# Residue swaps in a minibinder against a HAD hydrolase-like protein

The starting design is a 78-residue minibinder that lays a strand and a helix against a HAD hydrolase-like protein from Lentilactobacillus. Nothing here is measured: all structures and effects on binding are computed predictions.

Target sequence: MKYSTLLFDVDDTLLNFQSSEKHALEKLFQTLHKPLTPEVYRDYHSLNAQLWRRYERGEISRETLLDERFNLFFQHYGENVDGTLYGQKYRSFLSESHDQIPNATKLLADLTHDHHLYIVTNGVASTQHRRLKESGLDKYFDNVFISEKNRSQKNRSRHFLTTLPITLADSINKTH

Starting binder: MRRRSRVRRVKVGNGYLQFRERELGPDIVVISNLRLVPEPDPDPDDDYDYYDDFDEFLEEHADEILELVGEDEEERER

Co-folded model of the target and the binder:
């Protein structure tokens, strides 16, 4: 096949996101001394999907979603938690657990010889960009196109694709 | 004129890179669900059963994506 341009969806394509999500939740629940059962994991997945749909409809902000997700989740089980703290812990664990598809780096390096590579996603821009940069895969892509659904009803009828620059923030991350 | 997708597999080491491929334009393909599997599914050309939120996003924004890619490639050639 000789396509000159390849667009990649990052979520379940280059990084095993579901594996990373499960790992991060396991670490979070270990911190709480609670088991992560398949039922609990399924309930989290369902709630998380609902929250992202509300964000896409403009009903909540991205910041609100990320800060309230775990408070809302544990209220379902009759607990009140510090959603910001739990969210920060979860995202920290998520950043630590990068699953790369074996040979993904070699595959992308080979593809750049004959192709222009881009990322197209309908996900959380900063999370996807961070995961891409921390995996080291960002350097093979010419640009990242991320859909940001309008958060206000006035602009709800139009989706805006944005370009996120590939930055050299790796130096900041490596100074930890 | 629906853009069809199909599952593809490429042998890598002792397993396969499996992914879904969708043509977005004449010289542009979208790759999704890329994963390493030890063995391919029995039906490797299953191209009619999958349509999700990402497929809807691609159909809704295909022209905008193609325009942005074209603009970016023009800038890089300068």
């Amino acid at each position: 096949m000789k396509y000159s341009t390849l667009l990649f969806d990052v979520d379940d394509t280059l990084l095993n996101f579901q594996s990373s999500e499960k790992h991060a939740l396991e670490k979070l629940f270990q911190t709480l001394h609670k088991p992560l059962t398949p039922e609990v994991y399924r309930d989290y997945h369902s709630l998380n999907a609902q929250l992202w749909r509300r964000y896409e409809r403009g009903e909540i902000s991205r910041e609100t979603l990320l800060d309230e997700r775990f408070n809302l989740f544990f209220q379902h089980y009759g607990e009140n938690v510090d959603g910001t703290l739990y969210g920060q812990k979860y995202r920290s664990f998520l950043s630590e657990s990068h699953d790369q598809i074996p040979n993904a780096t070699k595959l992308l390096a080979d593809l750049t010889h004959d192709h222009h590579l881009y990322i197209v996603t309908n996900g959380v821009a900063s999370t996807q960009h961070r995961r891409l940069k921390e995996s080291g895969l960002d350097k093979y892509f010419d640009n990242v196109f991320i859909s940001e659904k309008n958060r206000s009803q006035k602009n709800r009828s139009r989706h805006f694709l944005t370009t996120l620059p590939i930055t050299l923030a790796d130096s900041i991350n490596k100074t930890h | 004129m629906r853009r069809r997708s199909r599952v593809r597999r490429v042998k890598v080491g002792n397993g396969y890179l499996q992914f879904r491929e969708r043509e977005l334009g004449p010289d542009i393909v979208v790759i999704s669900n890329l994963r390493l599997v030890p063995e391919p599914d029995p039906d490797p050309d299953d191209d009619y059963d999958y349509y999700d939120d990402f497929d809807e996003f691609l159909e809704e924004h295909a022209d905008e994506i193609l325009e942005l890619v074209g603009e970016d490639e023009e800038e890089r050639e300068r």

The binder's third strand pairs with the target strand around Thr5 to Phe8 through backbone hydrogen bonds. Its helix covers target Tyr118, Val120 and Phe145, while binder Val12 and Leu17 rest on target Asn103 and Leu107. Each variant swaps binder residues in the current lead, the best design so far.

1. Glutamate 23 to leucine, isoleucine 28 to phenylalanine and phenylalanine 57 to histidine alter residues touching target Tyr3, Thr5 and Leu7, and the Val120 patch, respectively. Relative to the start, the swaps seem to disfavor predicted complex formation. The model cannot place this binder reliably, so any explanation, such as polar histidine suiting that patch poorly, is tentative.

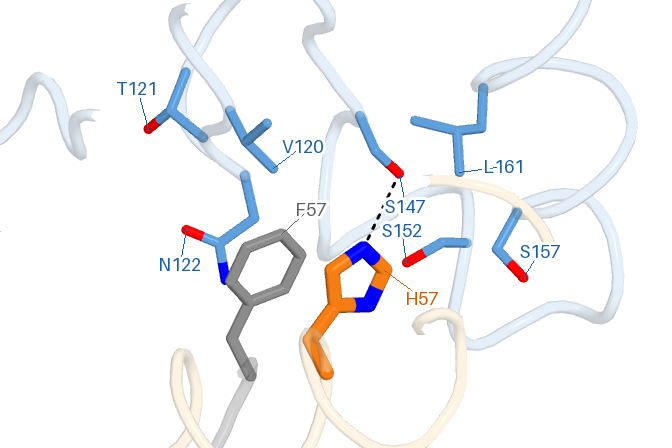
Phenylalanine 57 to histidine is shown with the old side chain gray, the new one orange, and target residues including Val120, Thr121 and Ser147 blue. These views use one predicted model apiece and draw its polar contacts as dashes; the description keeps to bonds found in a majority of the models.

2. Valine 30 to threonine, histidine 61 to lysine and isoleucine 65 to arginine replace residues lying against target Leu7, His159, and Val120 and Leu161, respectively. They appear to impair modelled binding. No dependable pose emerges, perhaps because polar and charged groups replace nonpolar packing.

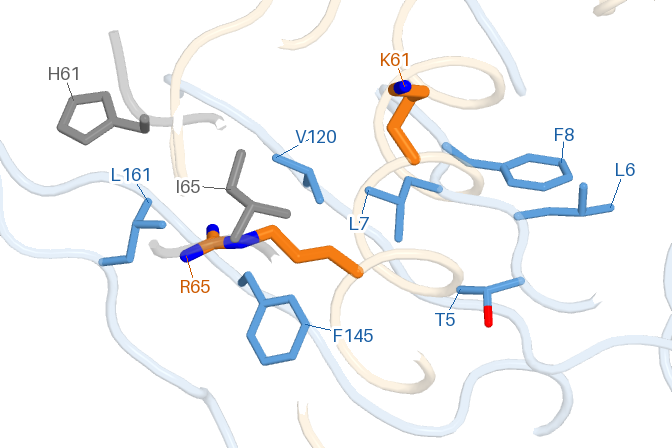
Isoleucine 65 to arginine and histidine 61 to lysine are laid onto the earlier pose near target Leu7, Val120 and Phe145.

3. Valine 10 to glutamate, away from the interface, joins isoleucine 28 to tryptophan and phenylalanine 54 to tyrosine. Ile28 touches target Thr5 and Leu7, and Phe54 target Asp9 and Val120. The model suggests higher affinity than before, and this variant becomes the current lead. Trp28 keeps the same partners, while Tyr54 hydrogen-bonds to the backbone of target Val120. The added hydroxyl is a plausible contributor, though its effect is not isolated.

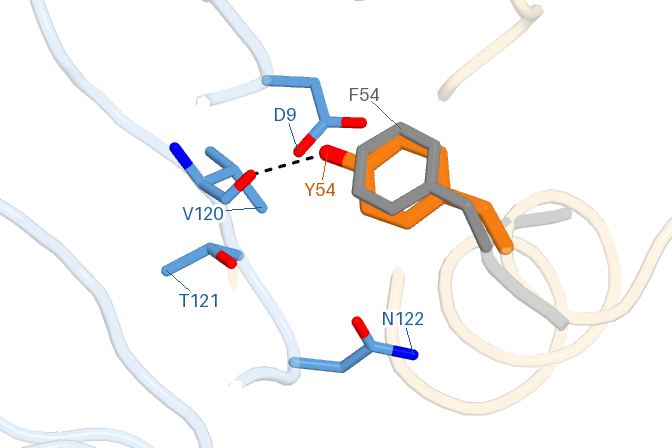
Phenylalanine 54 to tyrosine is shown near target Asp9, Val120 and Asn122, with the old binder laid onto the new pose.

4. Leucine 34 to methionine, arginine 35 to threonine and glutamate 56 to arginine come together. Leu34 touches target Thr13, Arg35 hydrogen-bonds to the backbone of target Asp12, and Glu56 has no steady partner. Relative to the current lead, the swaps seem to disfavor predicted complex formation. The binder shifts and Met34 gains a backbone bond to target Asp12, but Thr35 makes no lasting contact. Losing arginine's long hydrogen-bond donor may be the cost.

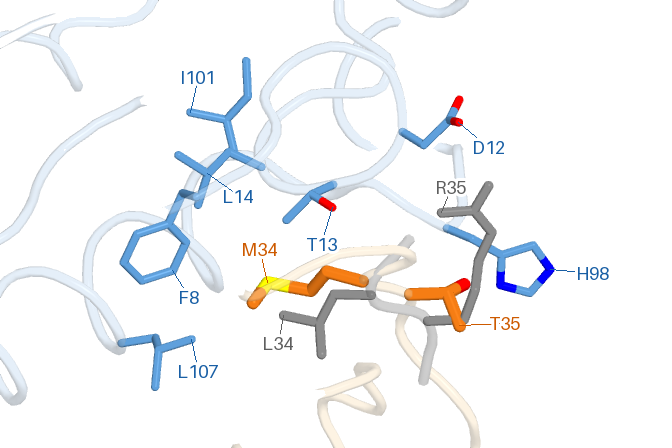
Leucine 34 to methionine and arginine 35 to threonine appear beside target Asp12 and Thr13.

5. Tryptophan 28 to isoleucine and asparagine 33 to glycine accompany glutamate 56 to arginine. Trp28 covers target Thr5 and Leu7, and the Asn33 backbone bonds to target Asp12 and Thr13. The swaps appear to have little effect on modelled binding, and the lead stands. Strand pairing grows around target Ser4 and Thr5 while the Asp12 bond and some packing disappear, changes that may offset each other.

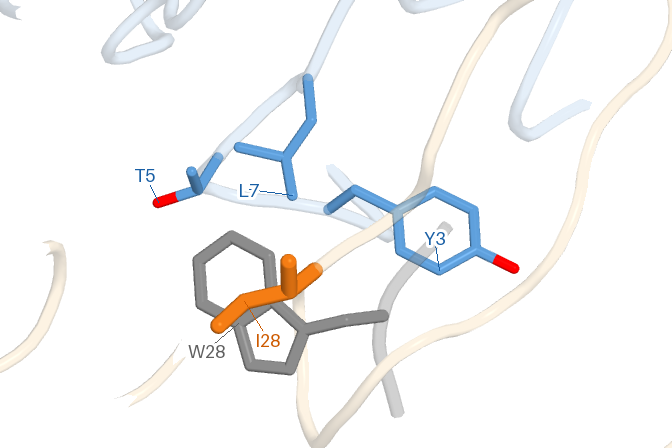
Tryptophan 28 to isoleucine is shown near target Tyr3, Thr5 and Leu7, with the old binder laid onto the new pose.

6. Valine 30 to phenylalanine, histidine 61 to valine and aspartate 72 to methionine are combined. Val30 touches target Leu7 to Asp9, His61 has no steady partner, and Asp72 hydrogen-bonds to target Tyr118 and Asn143. The model suggests lower affinity than before. Val61 gains packing, but Met72 loses the aspartate's bonds, and binder Tyr54 loses its bond as the pose shifts. These polar losses, or crowding by Phe30, may be responsible.

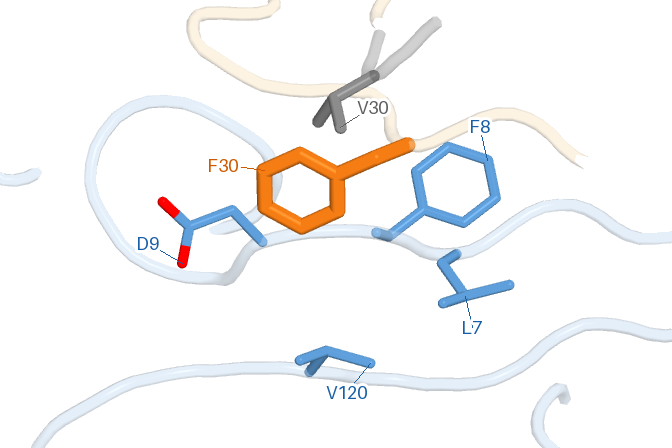
Valine 30 to phenylalanine appears beside target Leu7, Asp9 and Val120.

7. Phenylalanine 57 to tryptophan, leucine 58 to isoleucine and valine 69 to isoleucine all lie in the helix. Phe57 covers the target's Val120 patch, Leu58 grazes it, and Val69 meets target Leu7, Tyr118 and Phe145. Against the current lead, the swaps seem to disfavor predicted complex formation. Both isoleucines keep the old contacts, but Trp57 loses target Asn122 and Leu161, suggesting that the larger ring fits less well.

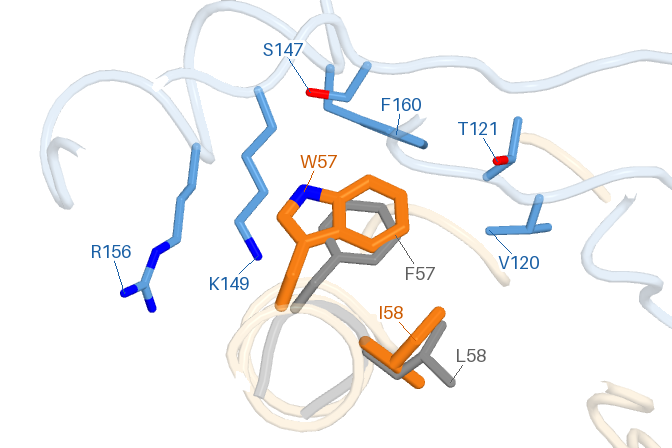
Phenylalanine 57 to tryptophan and leucine 58 to isoleucine are shown near target Val120, Thr121 and Ser147, with the old binder laid onto the new pose.

8. Tryptophan 28 to isoleucine, valine 29 to leucine and leucine 34 to methionine alter residues that cover target Thr5 and Leu7, brush Leu7, and touch Thr13, respectively. They appear to improve modelled binding and are carried forward. In a shifted pose, Leu29 pairs with the target strand and nestles against its Tyr3 and Leu6, while Met34 reaches target Phe8 and Leu107. Closer pairing and longer nonpolar side chains may both help.

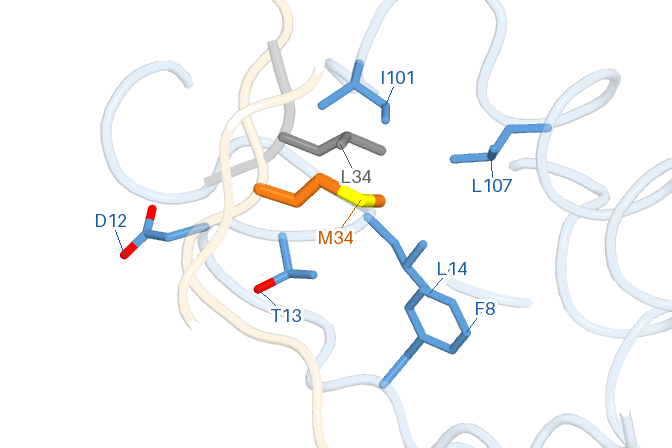
Leucine 34 to methionine appears among target Phe8, Thr13 and Leu107.

9. Glutamate 23 to arginine, tyrosine 54 to phenylalanine and glutamate 56 to glutamine are combined. Glu23 bonds to target Tyr3, Tyr54 to the target Val120 backbone, and Glu56 now forms a salt bridge with target Lys149. The model suggests much lower affinity. Arg23 retains its partner, but the Val120 bond and the salt bridge vanish as the binder moves. Removing both hydroxyl and charge probably contributes.

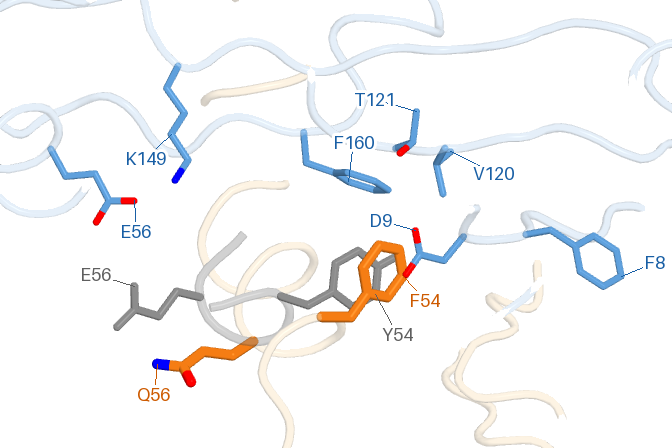
Tyrosine 54 to phenylalanine and glutamate 56 to glutamine appear with target Asp9, Val120 and Lys149.

10. Glutamate 23 to valine, valine 30 to phenylalanine and glutamate 77 to leucine replace residues touching target Tyr3, target Leu7 and nothing steadily, respectively. Relative to the current lead, they seem to disfavor predicted complex formation. Val23 loses the hydrogen bond, Phe30 extends to target Asp9 and Val120, and helix packing rearranges. The bulky ring may be displacing the helix.

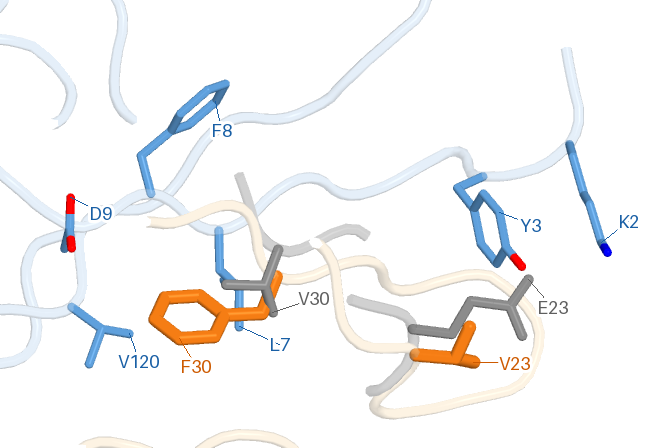
Valine 30 to phenylalanine and glutamate 23 to valine appear with target Tyr3, Leu7 and Val120.

11. Leucine 36 to tryptophan and histidine 61 to asparagine change residues resting on target Pro102 and on target Phe145 and Ser147, respectively. The pair appears to improve modelled binding and gives the new lead. Trp36 spans target Pro102 and Asn103, while Asn61 hydrogen-bonds to target His159 and touches its neighbor Phe160. The broader ring, the new polar bond or both could explain the gain.

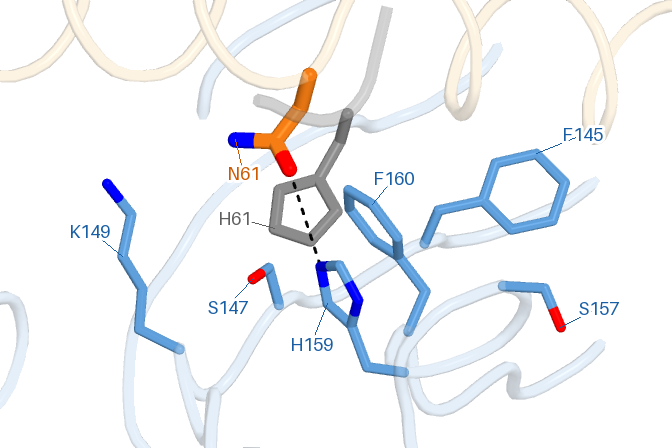
Histidine 61 to asparagine appears near target Phe145, His159 and Phe160.

12. Glutamate 23 to aspartate, asparagine 33 to histidine and glutamate 64 to tyrosine alter residues that bond to target Tyr3, bond to target Thr13, and skim target Ser157 to His159, respectively. The model leaves affinity about where it was, and the lead stands. Both bonds persist, plausibly because Asp23 remains acidic and position 33 uses its backbone. Tyr64 reaches target Leu161 without evident benefit.

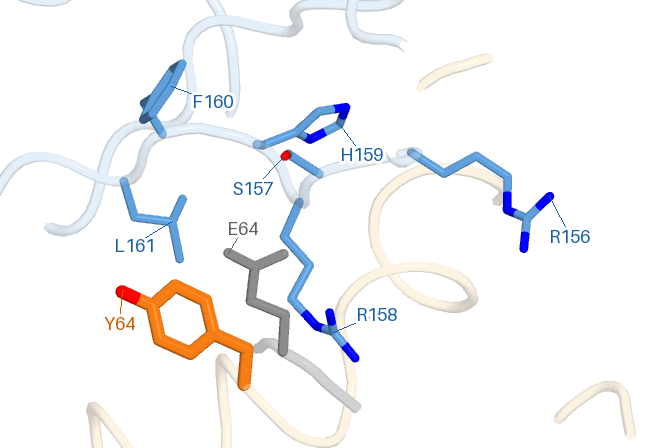
Glutamate 64 to tyrosine appears beside target Arg156 to Leu161.

13. Valine 12 to alanine and leucine 17 to methionine replace residues that together cover target Asn103, Lys106 and Leu107. Against the current lead, they seem to strongly disfavor predicted complex formation. The pose shifts, and neither new residue holds a contact. Alanine may be too short to support this edge of the interface.

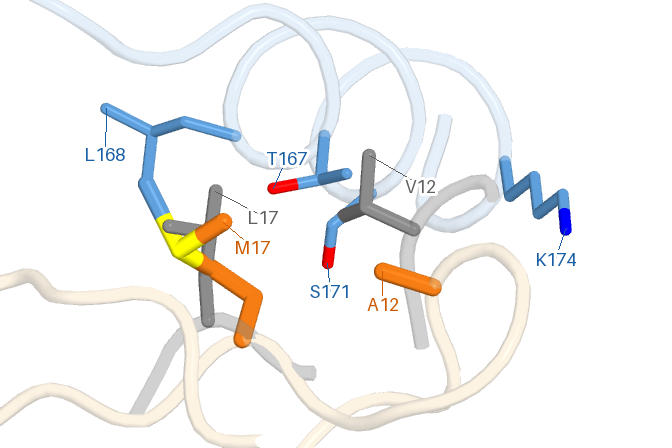
Leucine 17 to methionine and valine 12 to alanine are shown with target Thr167, Leu168 and Ser171, with the old binder laid onto the new pose.

14. Valine 12 to serine, isoleucine 28 to valine and phenylalanine 57 to tyrosine alter contacts with target Asn103 and Lys106, Thr5 and Leu7, and the Val120 patch, respectively. They appear to impair modelled binding. Val28 keeps its partners, Ser12 disengages, and Tyr57 trades target Thr121 and Phe160 for Asn122. Lost packing at binder position 12 or 57 is a likely cause.

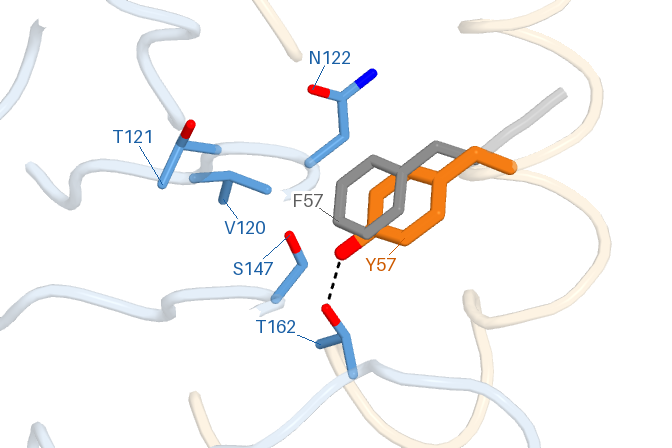
Phenylalanine 57 to tyrosine is shown near target Val120, Asn122 and Ser147, with the old binder laid onto the new pose.

15. Valine 12 to alanine and leucine 17 to methionine, over target Asn103, Lys106 and Leu107, are joined by arginine 22 to leucine, at a site with no steady partner. The model suggests much lower affinity. Ala12 loses contact and Met17 only grazes target Leu107, again implying that this edge needs snug packing.

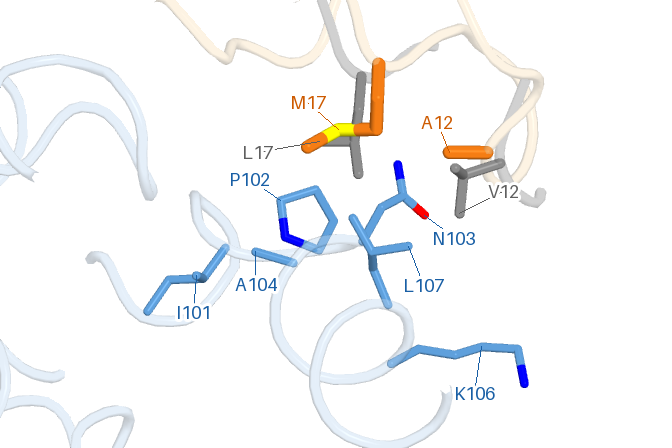
Leucine 17 to methionine and valine 12 to alanine appear near target Asn103, Lys106 and Leu107.

16. Leucine 17 to methionine comes with glutamate 73 to leucine. Leu17 touches target Asn103 and Leu107, while Glu73 bonds to target Thr5 and lies against target Tyr118. Predicted complex formation seems essentially unaffected, and the lead stands. Met17 keeps its partners, and Leu73 exchanges the bond for packing against target His116. Methionine thus looks tolerable while binder Val12 remains, pointing to position 12 in the earlier losses.

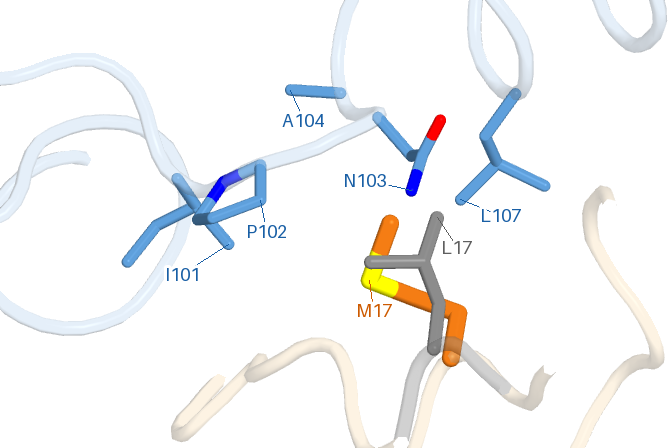
Leucine 17 to methionine appears beside target Asn103 and Leu107.

17. Methionine 34 to threonine, tyrosine 54 to asparagine and glutamate 64 to tyrosine are combined. Met34 touches target Thr13, Ala104 and Leu107, Tyr54 bonds to target Val120, and Glu64 skims a target loop. The swaps appear to impair modelled binding severely. Thr34 gains hydrogen bonds but loses target Ala104 and Leu107, Asn54 lacks the Val120 bond, and Tyr64 meets target Leu161. Shorter reach at binder positions 34 and 54 probably explains the drop.

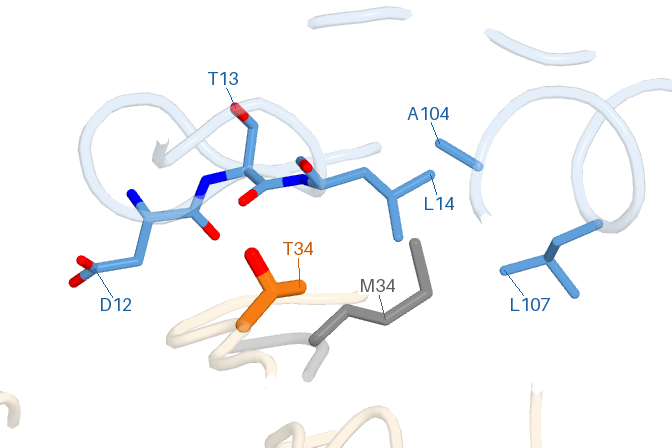
Methionine 34 to threonine appears among target Asp12, Thr13, Ala104 and Leu107.

The best design overall is variant 11, predicted to bind far better than the start and modelled with a confident interface. It differs by Glu10, Leu29, Met34, Trp36, Tyr54 and Asn61.

Final binder: MRRRSRVRREKVGNGYLQFRERELGPDILVISNMRWVPEPDPDPDDDYDYYDDYDEFLEENADEILELVGEDEEERER

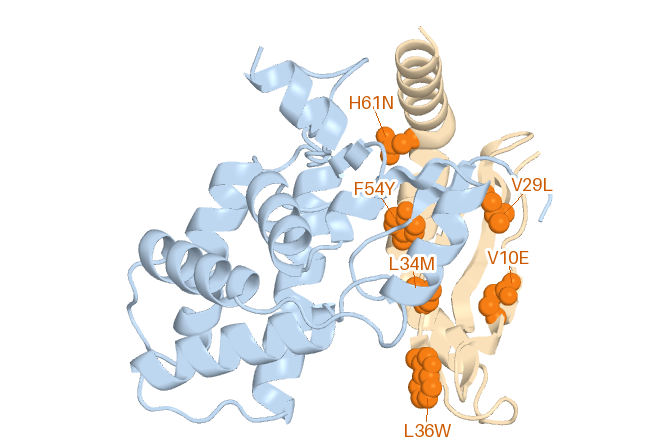
The final complex shows the target pale blue, the binder pale orange, and side chains that differ from the start as orange spheres.

The predictions favor a binder that pairs its backbone with target Ser4 to Asp9, using aliphatic side chains at positions 28 to 31. They favor nonpolar cover for target Pro102 to Leu107, supplied by binder Val12, leucine or methionine at 17, Met34 and Trp36. On the binder helix, they favor Tyr54 with its hydrogen-bonding hydroxyl, Phe57 and nonpolar residues at 65, 68 and 69 for packing, and polar Asn61 and Asp72. Binder positions 28, 33 and 64 look comparatively tolerant. Because swaps come in groups, each preference is an inference, but the predictions argue against shrinking position 12, placing a ring at 30, replacing Tyr54 or Phe57, and putting charge into the nonpolar helix face.